Client: How does a nanobody grip a site where small alanines and greasy leucines lie among charged side chains? The target is a VapC family toxin of a type II toxin-antitoxin system from Acidobacteriaceae.

Target sequence: MRVLLDTQVVYIAAGLGGTELPKNVREVMQDPGTESCLSSASVMEIAIKNVLSEAHTRQAVLDLRVTIIPFEPRHAYRLFSLPPHHRDPFDRMLIATALAEDVPLASGDRVFRRYKGLQVLWR

Starting nanobody: QVQLQESGGGLVQAGGSLRLSCAASGTTLSIYHAGWYRQAPGKEREFVATITFVGITKYADSVKGRFTISRDNAKNTVYLQMNSLKPEDTAVYYCAVLWIGLNPNKGDFEYWGQGTQVTVSS

Folding the sequences together gives this model.
Amino acid sequence: MRVLLDTQVVYIAAGLGGTELPKNVREVMQDPGTESCLSSASVMEIAIKNVLSEAHTRQAVLDLRVTIIPFEPRHAYRLFSLPPHHRDPFDRMLIATALAEDVPLASGDRVFRRYKGLQVLWR
Amino acid sequence: QVQLQESGGGLVQAGGSLRLSCAASGTTLSIYHAGWYRQAPGKEREFVATITFVGITKYADSVKGRFTISRDNAKNTVYLQMNSLKPEDTAVYYCAVLWIGLNPNKGDFEYWGQGTQVTVSS
């Protein structure tokens, strides 16, 4: 099973903030049959917002055993058909990636549930 | 099953230094936050330091600047370097670990070691 992680999941796993991952996300990430994915757009978001250092980000990618999905033209073209529920370009890039890859998105953002065809993991 | 074993405790004079080690078995520490707690006789267990799986650290005010938490994932070990020791640092020191999806700031760690005694004489 492949799952795309919202950038917030990396922050929570790194111990930032006062929240925990919900049980269904924890079960999926701990399952050895799961391929956890992170978009290069999320790496860009971390860098631009300066939330984690490059060293900490690289360590998180390694230790979480995530696969980086490059943000490609086919993901970018998917943006043209996205309803304008979000203003944050990084959120829109993640949604477009999840839809184009046909994979669930692990995110606590309730607005993500408004996108038709997007499976959101957060319980 | 994750098991933790502390070592490096002992008797030391005030102003001295000790390095505690916490060796893990049954898992790799790379997917865990780690922490050190201590308990003096007649007192509640208190927070000393934490290190997240990516290396972000926090310290209790009473030890800040004197103690350093670190980790070596290749050796599956967490360390506590304790410098400028005071008699008030006398306690049993416990290593603890918590899976990365849980909140290390709550203090409810999943697995605990047996503890190592640190005694600081004046």
């Amino acid at each position: 099973m492949r799952v795309l992680l919202d950038t917030q999941v990396v922050y929570i796993a790194a111990g930032l903030g006062g929240t925990e991952l919900p049980k269904n996300v924890r079960e999926v990430m701990q399952d050895p049959g799961t391929e956890s994915c992170l978009s290069s757009a999320s790496v860009m978001e971390i860098a631009i917002k300066n939330v984690l250092s490059e060293a900490h980000t690289r360590q998180a990618v390694l230790d979480l055993r995530v696969t980086i999905i490059p943000f490609e033209p086919r993901h970018a073209y998917r943006l043209f058909s996205l309803p304008p529920h979000h203003r944050d370009p990084f959120d829109r890039m993640l949604i477009a990636t999840a839809l184009a890859e046909d994979v669930p998105l692990a995110s606590g953002d309730r607005v993500f549930r408004r996108y038709k065809g997007l499976q959101v993991l957060w319980r | 099953q994750v098991q933790l074993q502390e070592s490096g405790g002992g008797l030391v004079q005030a102003g001295g230094s000790l390095r505690l080690s916490c060796a893990a078995s049954g898992t790799t520490l790379s997917i865990y936050h780690a922490g050190w707690y201590r308990q003096a006789p007649g007192k509640e267990r208190e927070f000393v330091a934490t290190i997240t799986f990516v290396g972000i650290t926090k310290y209790a005010d009473s030890v800040k600047g004197r103690f350093t938490i670190s980790r070596d994932n290749a050796k599956n070990t967490v360390y506590l370097q304790m410098n400028s020791l005071k008699p008030e640092d006398t306690a049993v020191y416990y290593c603890a670990v918590l899976w990365i999806g849980l909140n290390p700031n709550k203090g409810d760690f999943e697995y605990w070691g047996q503890g190592t005694q640190v005694t600081v004489s004046s």

Consultant: It has to cover nonpolar surface without stranding the charges. Every structure and outcome here is a computed prediction, with nothing measured. Numbering runs sequentially along each chain, and each step alters the reference, meaning the best design so far. The starting nanobody has no reliable pose, so its contacts are unknown.

Client: Briefly, what does Ile56Val, in the binder's CDR2 loop, do to binding?

Consultant: It impairs predicted binding. Valine is one carbon shorter, but without a trustworthy pose I cannot say why that matters.

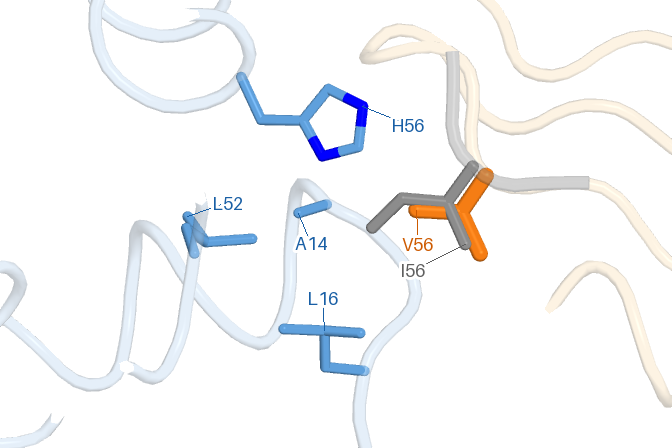
Ile56Val near target Ala14, Leu16 and His56, with the old side chain gray, the new one orange and target residues blue. These views use one predicted model apiece and draw its polar contacts as dashes; the text follows the consensus of the predictions, so the two can differ.

Client: What happens if we go with Gly101Pro in CDR3?

Consultant: Modelled binding gets weaker, and the pose stays uncertain. Proline may restrict a backbone that needs glycine's freedom.

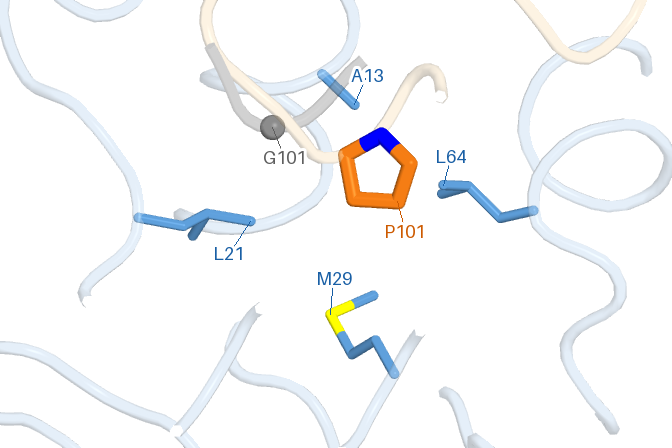
Gly101Pro with target Ala13, Leu21, Met29 and Leu64.

Client: What is the net effect of His33Gly, Thr52Leu and Pro104Asn, one in each CDR?

Consultant: A net loss in predicted binding. Adding glycine and removing proline could loosen the loops, though no dependable contacts confirm that.

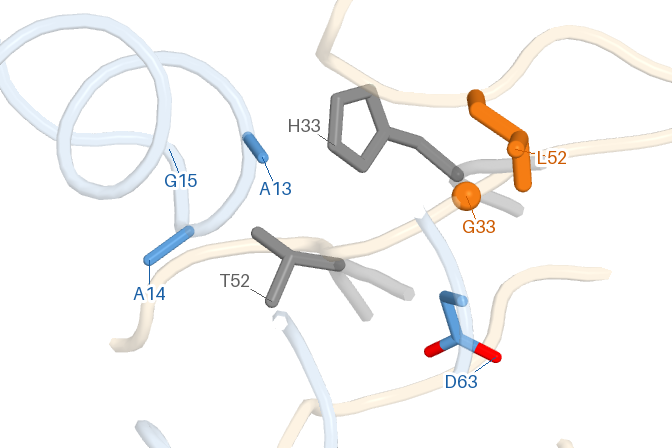
His33Gly and Thr52Leu with target Ala13, Ala14, Gly15 and Asp63.

Client: After Phe53Lys and Gly55Leu in CDR2, plus Asn103Gly in CDR3, does the binder attach better?

Consultant: No, it is expected to attach less well. Charge and flexibility change together, and the unsettled pose leaves the cause open.

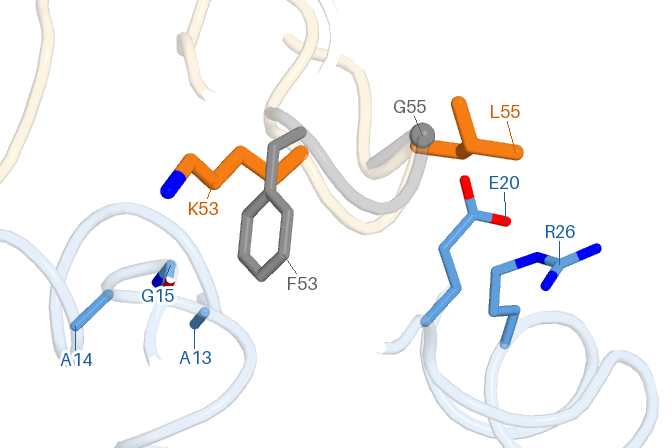
Phe53Lys and Gly55Leu, the old binder laid onto the new pose, with target Ala14, Glu20 and Arg26.

Client: Up, down or flat for Gly101Ile, Asn103Phe and Lys106Leu, all in CDR3?

Consultant: Down, in the prediction. This much greasier loop still finds no definite place on the target.

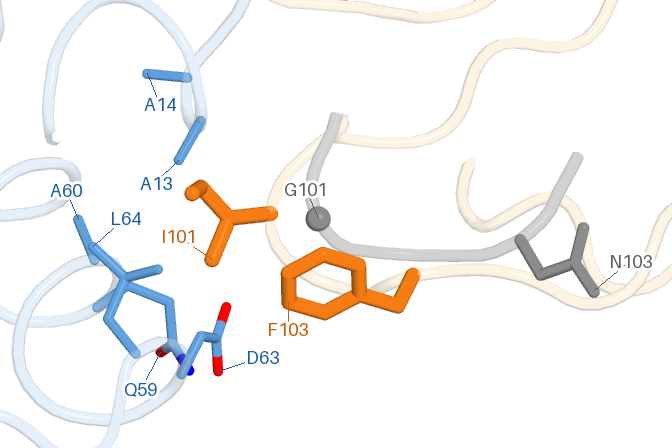
Gly101Ile and Asn103Phe, the old binder laid onto the new pose, with target Ala13, Ala60 and Leu64.

Client: Following Gly101Lys alone, how does the binder compare with the reference?

Consultant: It is predicted to bind worse, again without a clear pose. Since proline also loses here, glycine's lack of a side chain may be what counts.

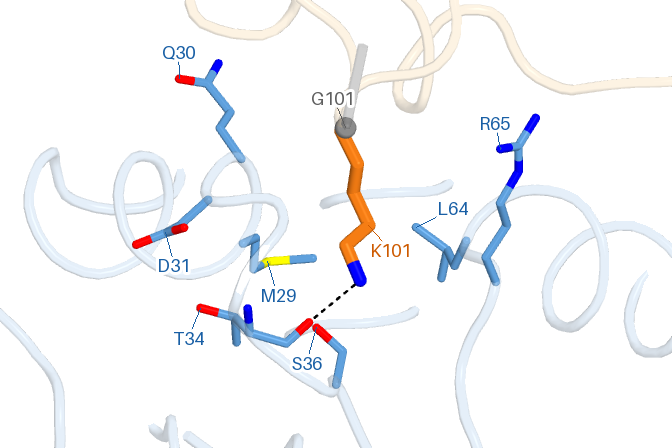
Gly101Lys, the old binder laid onto the new pose, with target Met29, Gln30 and Asp31.

Client: Briefly, Phe53Lys with Leu102Ser and Asn103Asp in CDR3?

Consultant: They impair computed binding. Two hydrophobic side chains become polar, which might cost packing, but there are no credible contacts to check.

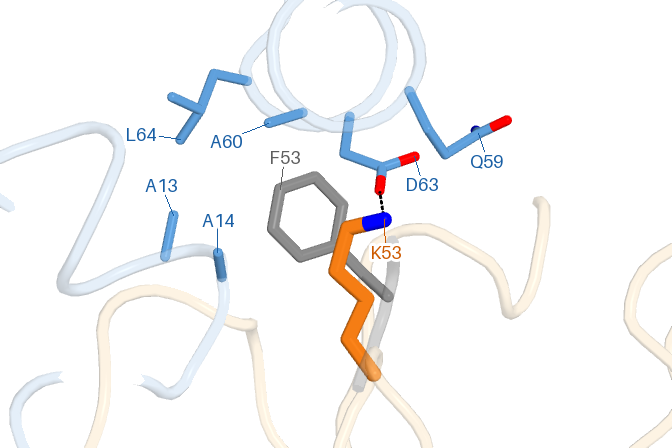
Phe53Lys with target Ala13, Ala60, Asp63 and Leu64.

Client: What happens if Phe53Lys comes with Trp99Phe and Leu102Arg in CDR3?

Consultant: Predicted binding gets weaker, with the placement unresolved. Every set containing Lys53 loses, which casts suspicion on it without isolating it.

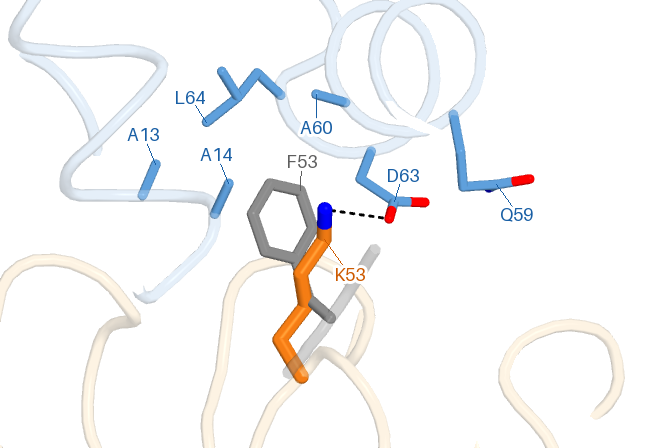
Phe53Lys with target Ala14, Gln59, Ala60 and Asp63.

Client: What is the net effect of His33Thr in CDR1?

Consultant: A net loss in modelled binding. A small hydroxyl side chain replaces the ring, and the uncertain pose offers no explanation. The starting design remains the reference.

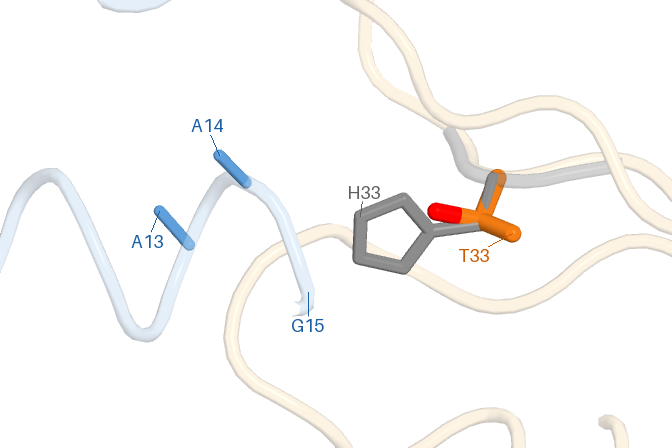
His33Thr with target Ala13, Ala14 and Gly15.

Client: After Phe53Leu in CDR2, does the binder attach better?

Consultant: Yes, it is predicted to attach better, and a credible pose emerges, with Leu53 against target Asp63. Leucine stays hydrophobic while shedding the broad, rigid ring, so it probably fits more easily against this helix. This variant becomes the reference.

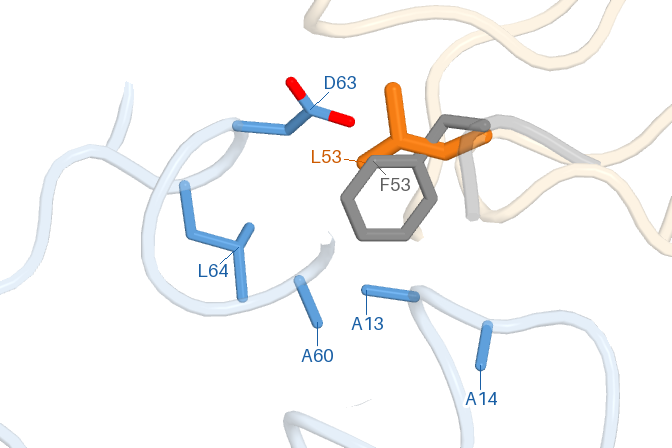
Phe53Leu with target Ala13, Ala60, Asp63 and Leu64.

Client: In that pose, binder His33 grazes the target from Ile12 to Gly15, Val54 rests on target Ala14, His56 and Ala60, and binder Ile56 meets target His56. Up, down or flat for His33Tyr, Val54Phe and Ile56Phe?

Consultant: Far down in predicted binding, and the pose becomes unreliable. Three larger aromatic side chains may crowd a close fit, though none can be blamed individually.

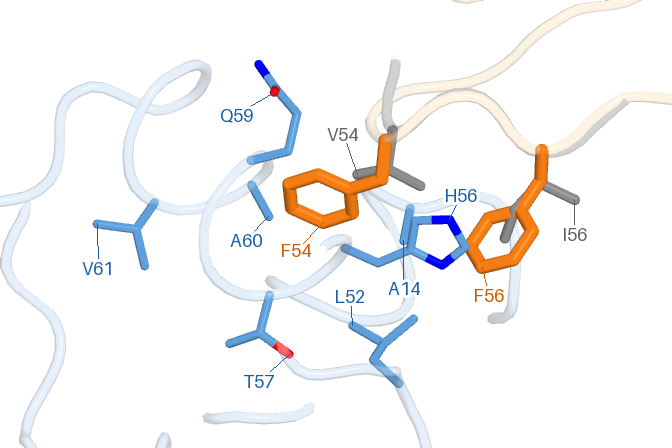
Val54Phe and Ile56Phe, laid onto the earlier design's pose, with target Ala14, His56 and Ala60.

Client: Besides those Val54 contacts, binder Gly101 makes a backbone-to-backbone hydrogen bond with target Leu21, and Leu102 lies against target Glu20. Following Val54Ala, Gly101Phe and Leu102Asn, how does the binder compare?

Consultant: It is expected to bind far worse than the reference, with no dependable pose. Phenylalanine might disturb the backbone pairing, in keeping with the other losses at 101, but its companions could contribute.

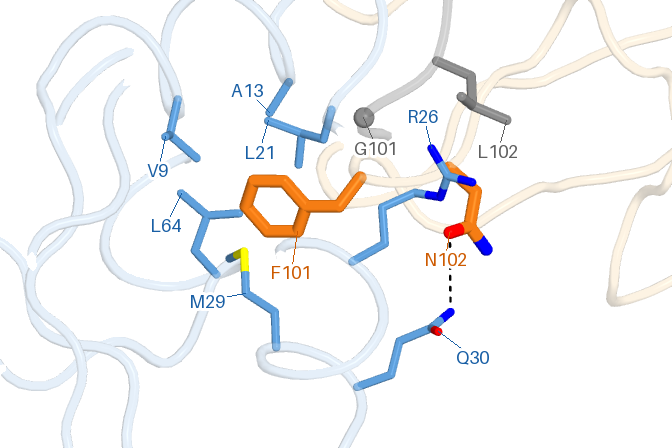
Gly101Phe and Leu102Asn with target Ala13, Leu21, Arg26 and Met29.

Client: Briefly, Leu53His, Gly101Ser and Leu102Trp, where the old residues touch target Asp63, Leu21 and Glu20 respectively?

Consultant: They severely impair modelled binding, and the contacts can no longer be trusted. The set removes both the helpful leucine and the glycine, and either loss could matter.

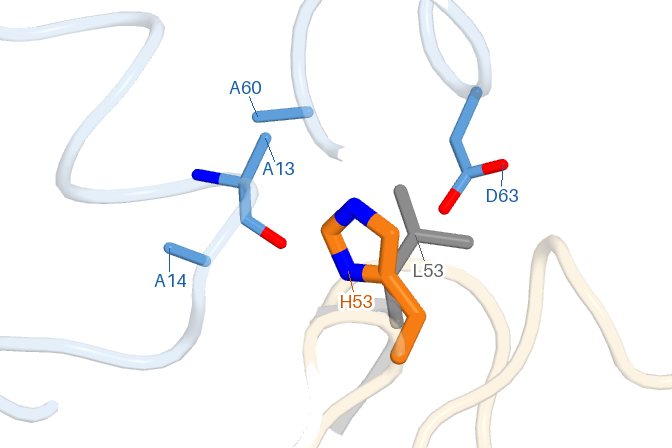
Leu53His with target Ala13, Ala14, Ala60 and Asp63.

Client: What happens with Val54Ala, Ile100Ala and Leu102Arg? Ile100, in CDR3, leans on target Ala13 and Leu64; Val54 still meets target Ala14, His56 and Ala60, and Leu102 target Glu20.

Consultant: Predicted binding improves greatly, and all three substitutions enter the reference. Ala54 keeps target Ala14 and His56, while Ala100 keeps target Ala13. Arg102 lies along target Glu20 and forms a salt bridge with it, despite the nearby positive charge of target Arg26. Binder Leu53 also gains target Ala60, and Pro104 gains target Gly15.

Smaller side chains plausibly let the loops settle while arginine adds charge pairing. The credit belongs to the set, since Val54Ala and Leu102Arg each also appear in a losing combination.

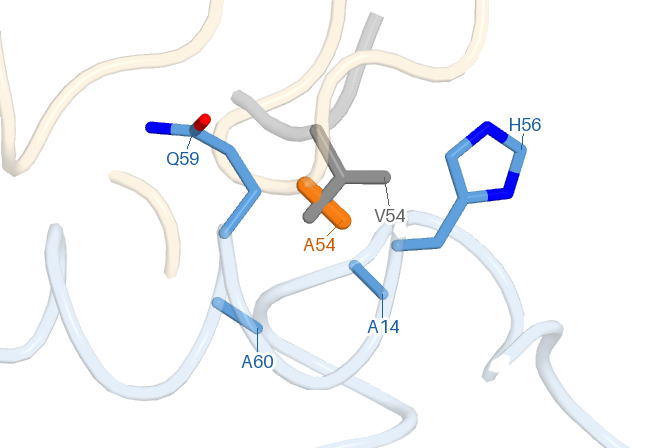
Val54Ala with target Ala14, His56, Gln59 and Ala60.

Client: What is the net effect of Ala100Pro, where alanine touches target Ala13?

Consultant: A large net loss in computed binding, leaving no clear pose. Both isoleucine and alanine allow docking, so size is an unlikely cause. Proline may distort the backbone just beside Gly101's hydrogen bond.

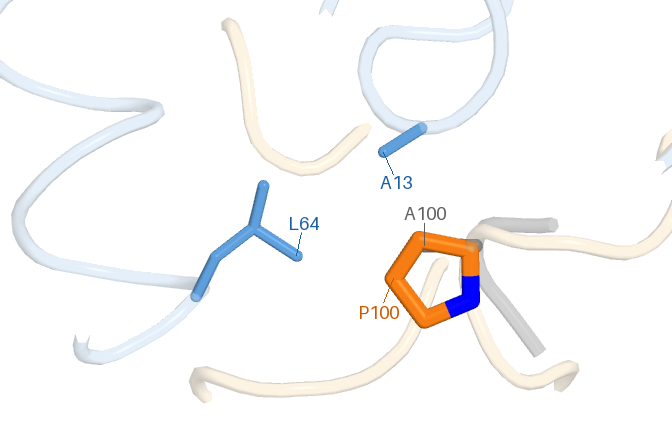
Ala100Pro with target Ala13 and Leu64.

Client: Binder Ala54 sits against target Ala14 and His56. After Ala54Asn, does the binder attach better?

Consultant: No, it is predicted to attach far less well, and its placement becomes doubtful. This spot accepts valine or alanine, so a polar amide may be squeezed in without suitable hydrogen-bond partners.

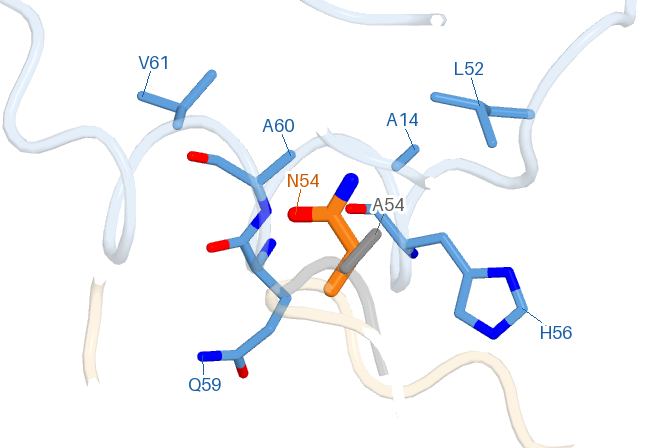
Ala54Asn, laid onto the earlier design's pose, with target Ala14, His56 and Ala60.

Client: Binder Thr52, in CDR2, touches target Ala14 and hydrogen-bonds to its backbone. Up, down or flat for Thr52His?

Consultant: Up, in the prediction, so it joins the reference. His52 keeps the hydrogen bond but gives up the packing. Binder Ala54 leaves target Ala14 and His56 for Ala60, and its backbone now hydrogen-bonds to target Asp63. Binder His33 loses its contact with target Ala13. The ring may reseat CDR2 toward Asp63 while preserving a polar anchor, which the earlier leucine side chain could not supply.

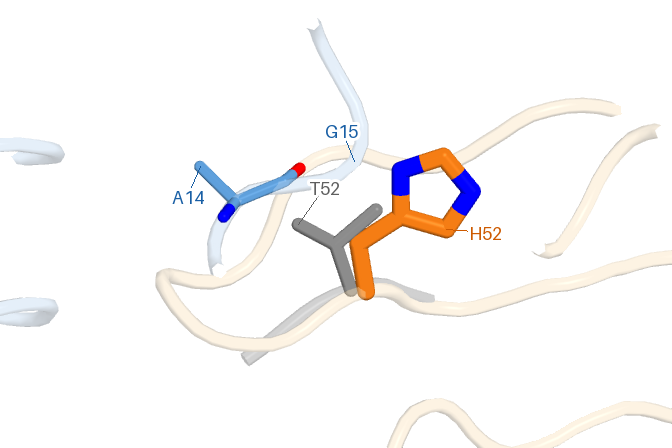
Thr52His with target Ala14 and Gly15.

Client: Binder Ile56 nestles against target Leu16 and His56. Following Ile56Ser, how does the binder compare with the reference?

Consultant: It is modelled to bind far worse, with no reliable pose. Serine is probably too small and polar to cover those side chains. Valine's earlier loss also fits a need for isoleucine's reach.

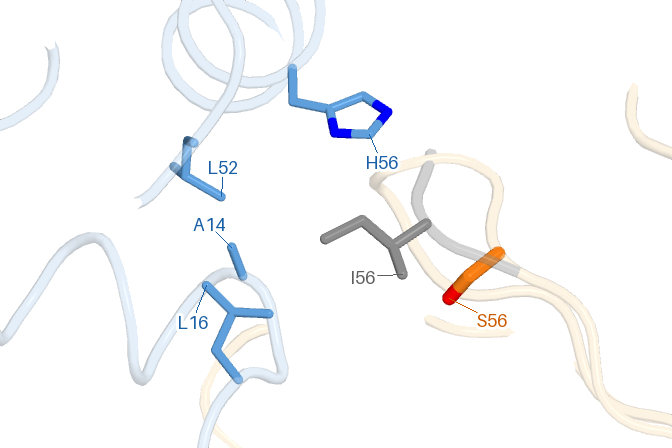
Ile56Ser with target Ala14, Leu16, Leu52 and His56.

Client: Which design comes out best overall?

Consultant: The one carrying Thr52His, Phe53Leu, Val54Ala, Ile100Ala and Leu102Arg. It is predicted to bind far better than the start, with a confidently modelled interface.

Final sequence: QVQLQESGGGLVQAGGSLRLSCAASGTTLSIYHAGWYRQAPGKEREFVATIHLAGITKYADSVKGRFTISRDNAKNTVYLQMNSLKPEDTAVYYCAVLWAGRNPNKGDFEYWGQGTQVTVSS

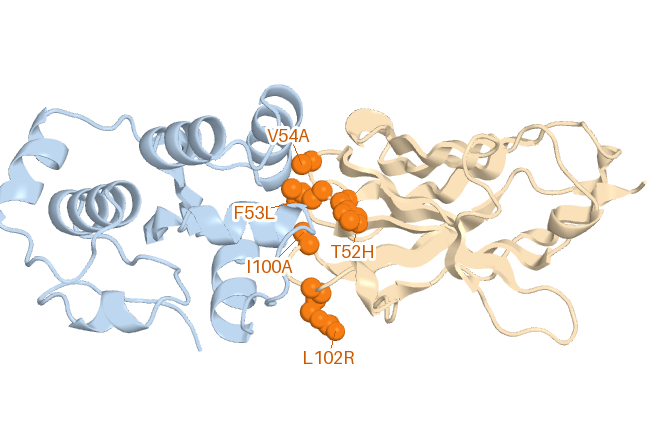
The whole final complex, target pale blue and binder pale orange, with side chains that differ from the start as orange spheres.

Client: So what does this target want from a binder?

Consultant: The predictions favor compact nonpolar side chains surrounded by polar anchors. In CDR2, that means leucine at 53 against target Ala13, Ala60, Asp63 and Leu64, alanine at 54, isoleucine at 56, and histidine at 52 bonding to the backbone of target Ala14. Target Asp63 gathers hydrogen bonds from binder Ser30, the Ala54 backbone and framework Asn73.

In CDR3, Trp99 covers target Leu21, Arg26 and Gln30, a small Ala100 meets target Ala13, and Gly101 pairs with the backbone of target Leu21. Binder Arg102 and the Asn103 backbone engage target Glu20, while binder Glu110 forms a salt bridge with target Arg26. Several of these roles rest on the modelled structure, with no single substitution to test them.

The predictions argue against replacing Gly101, putting proline at 100, or placing asparagine at 54 or serine at 56. They also disfavor aromatic bulk at 53, 54 and 56, though for the latter two the evidence comes only from a combined change.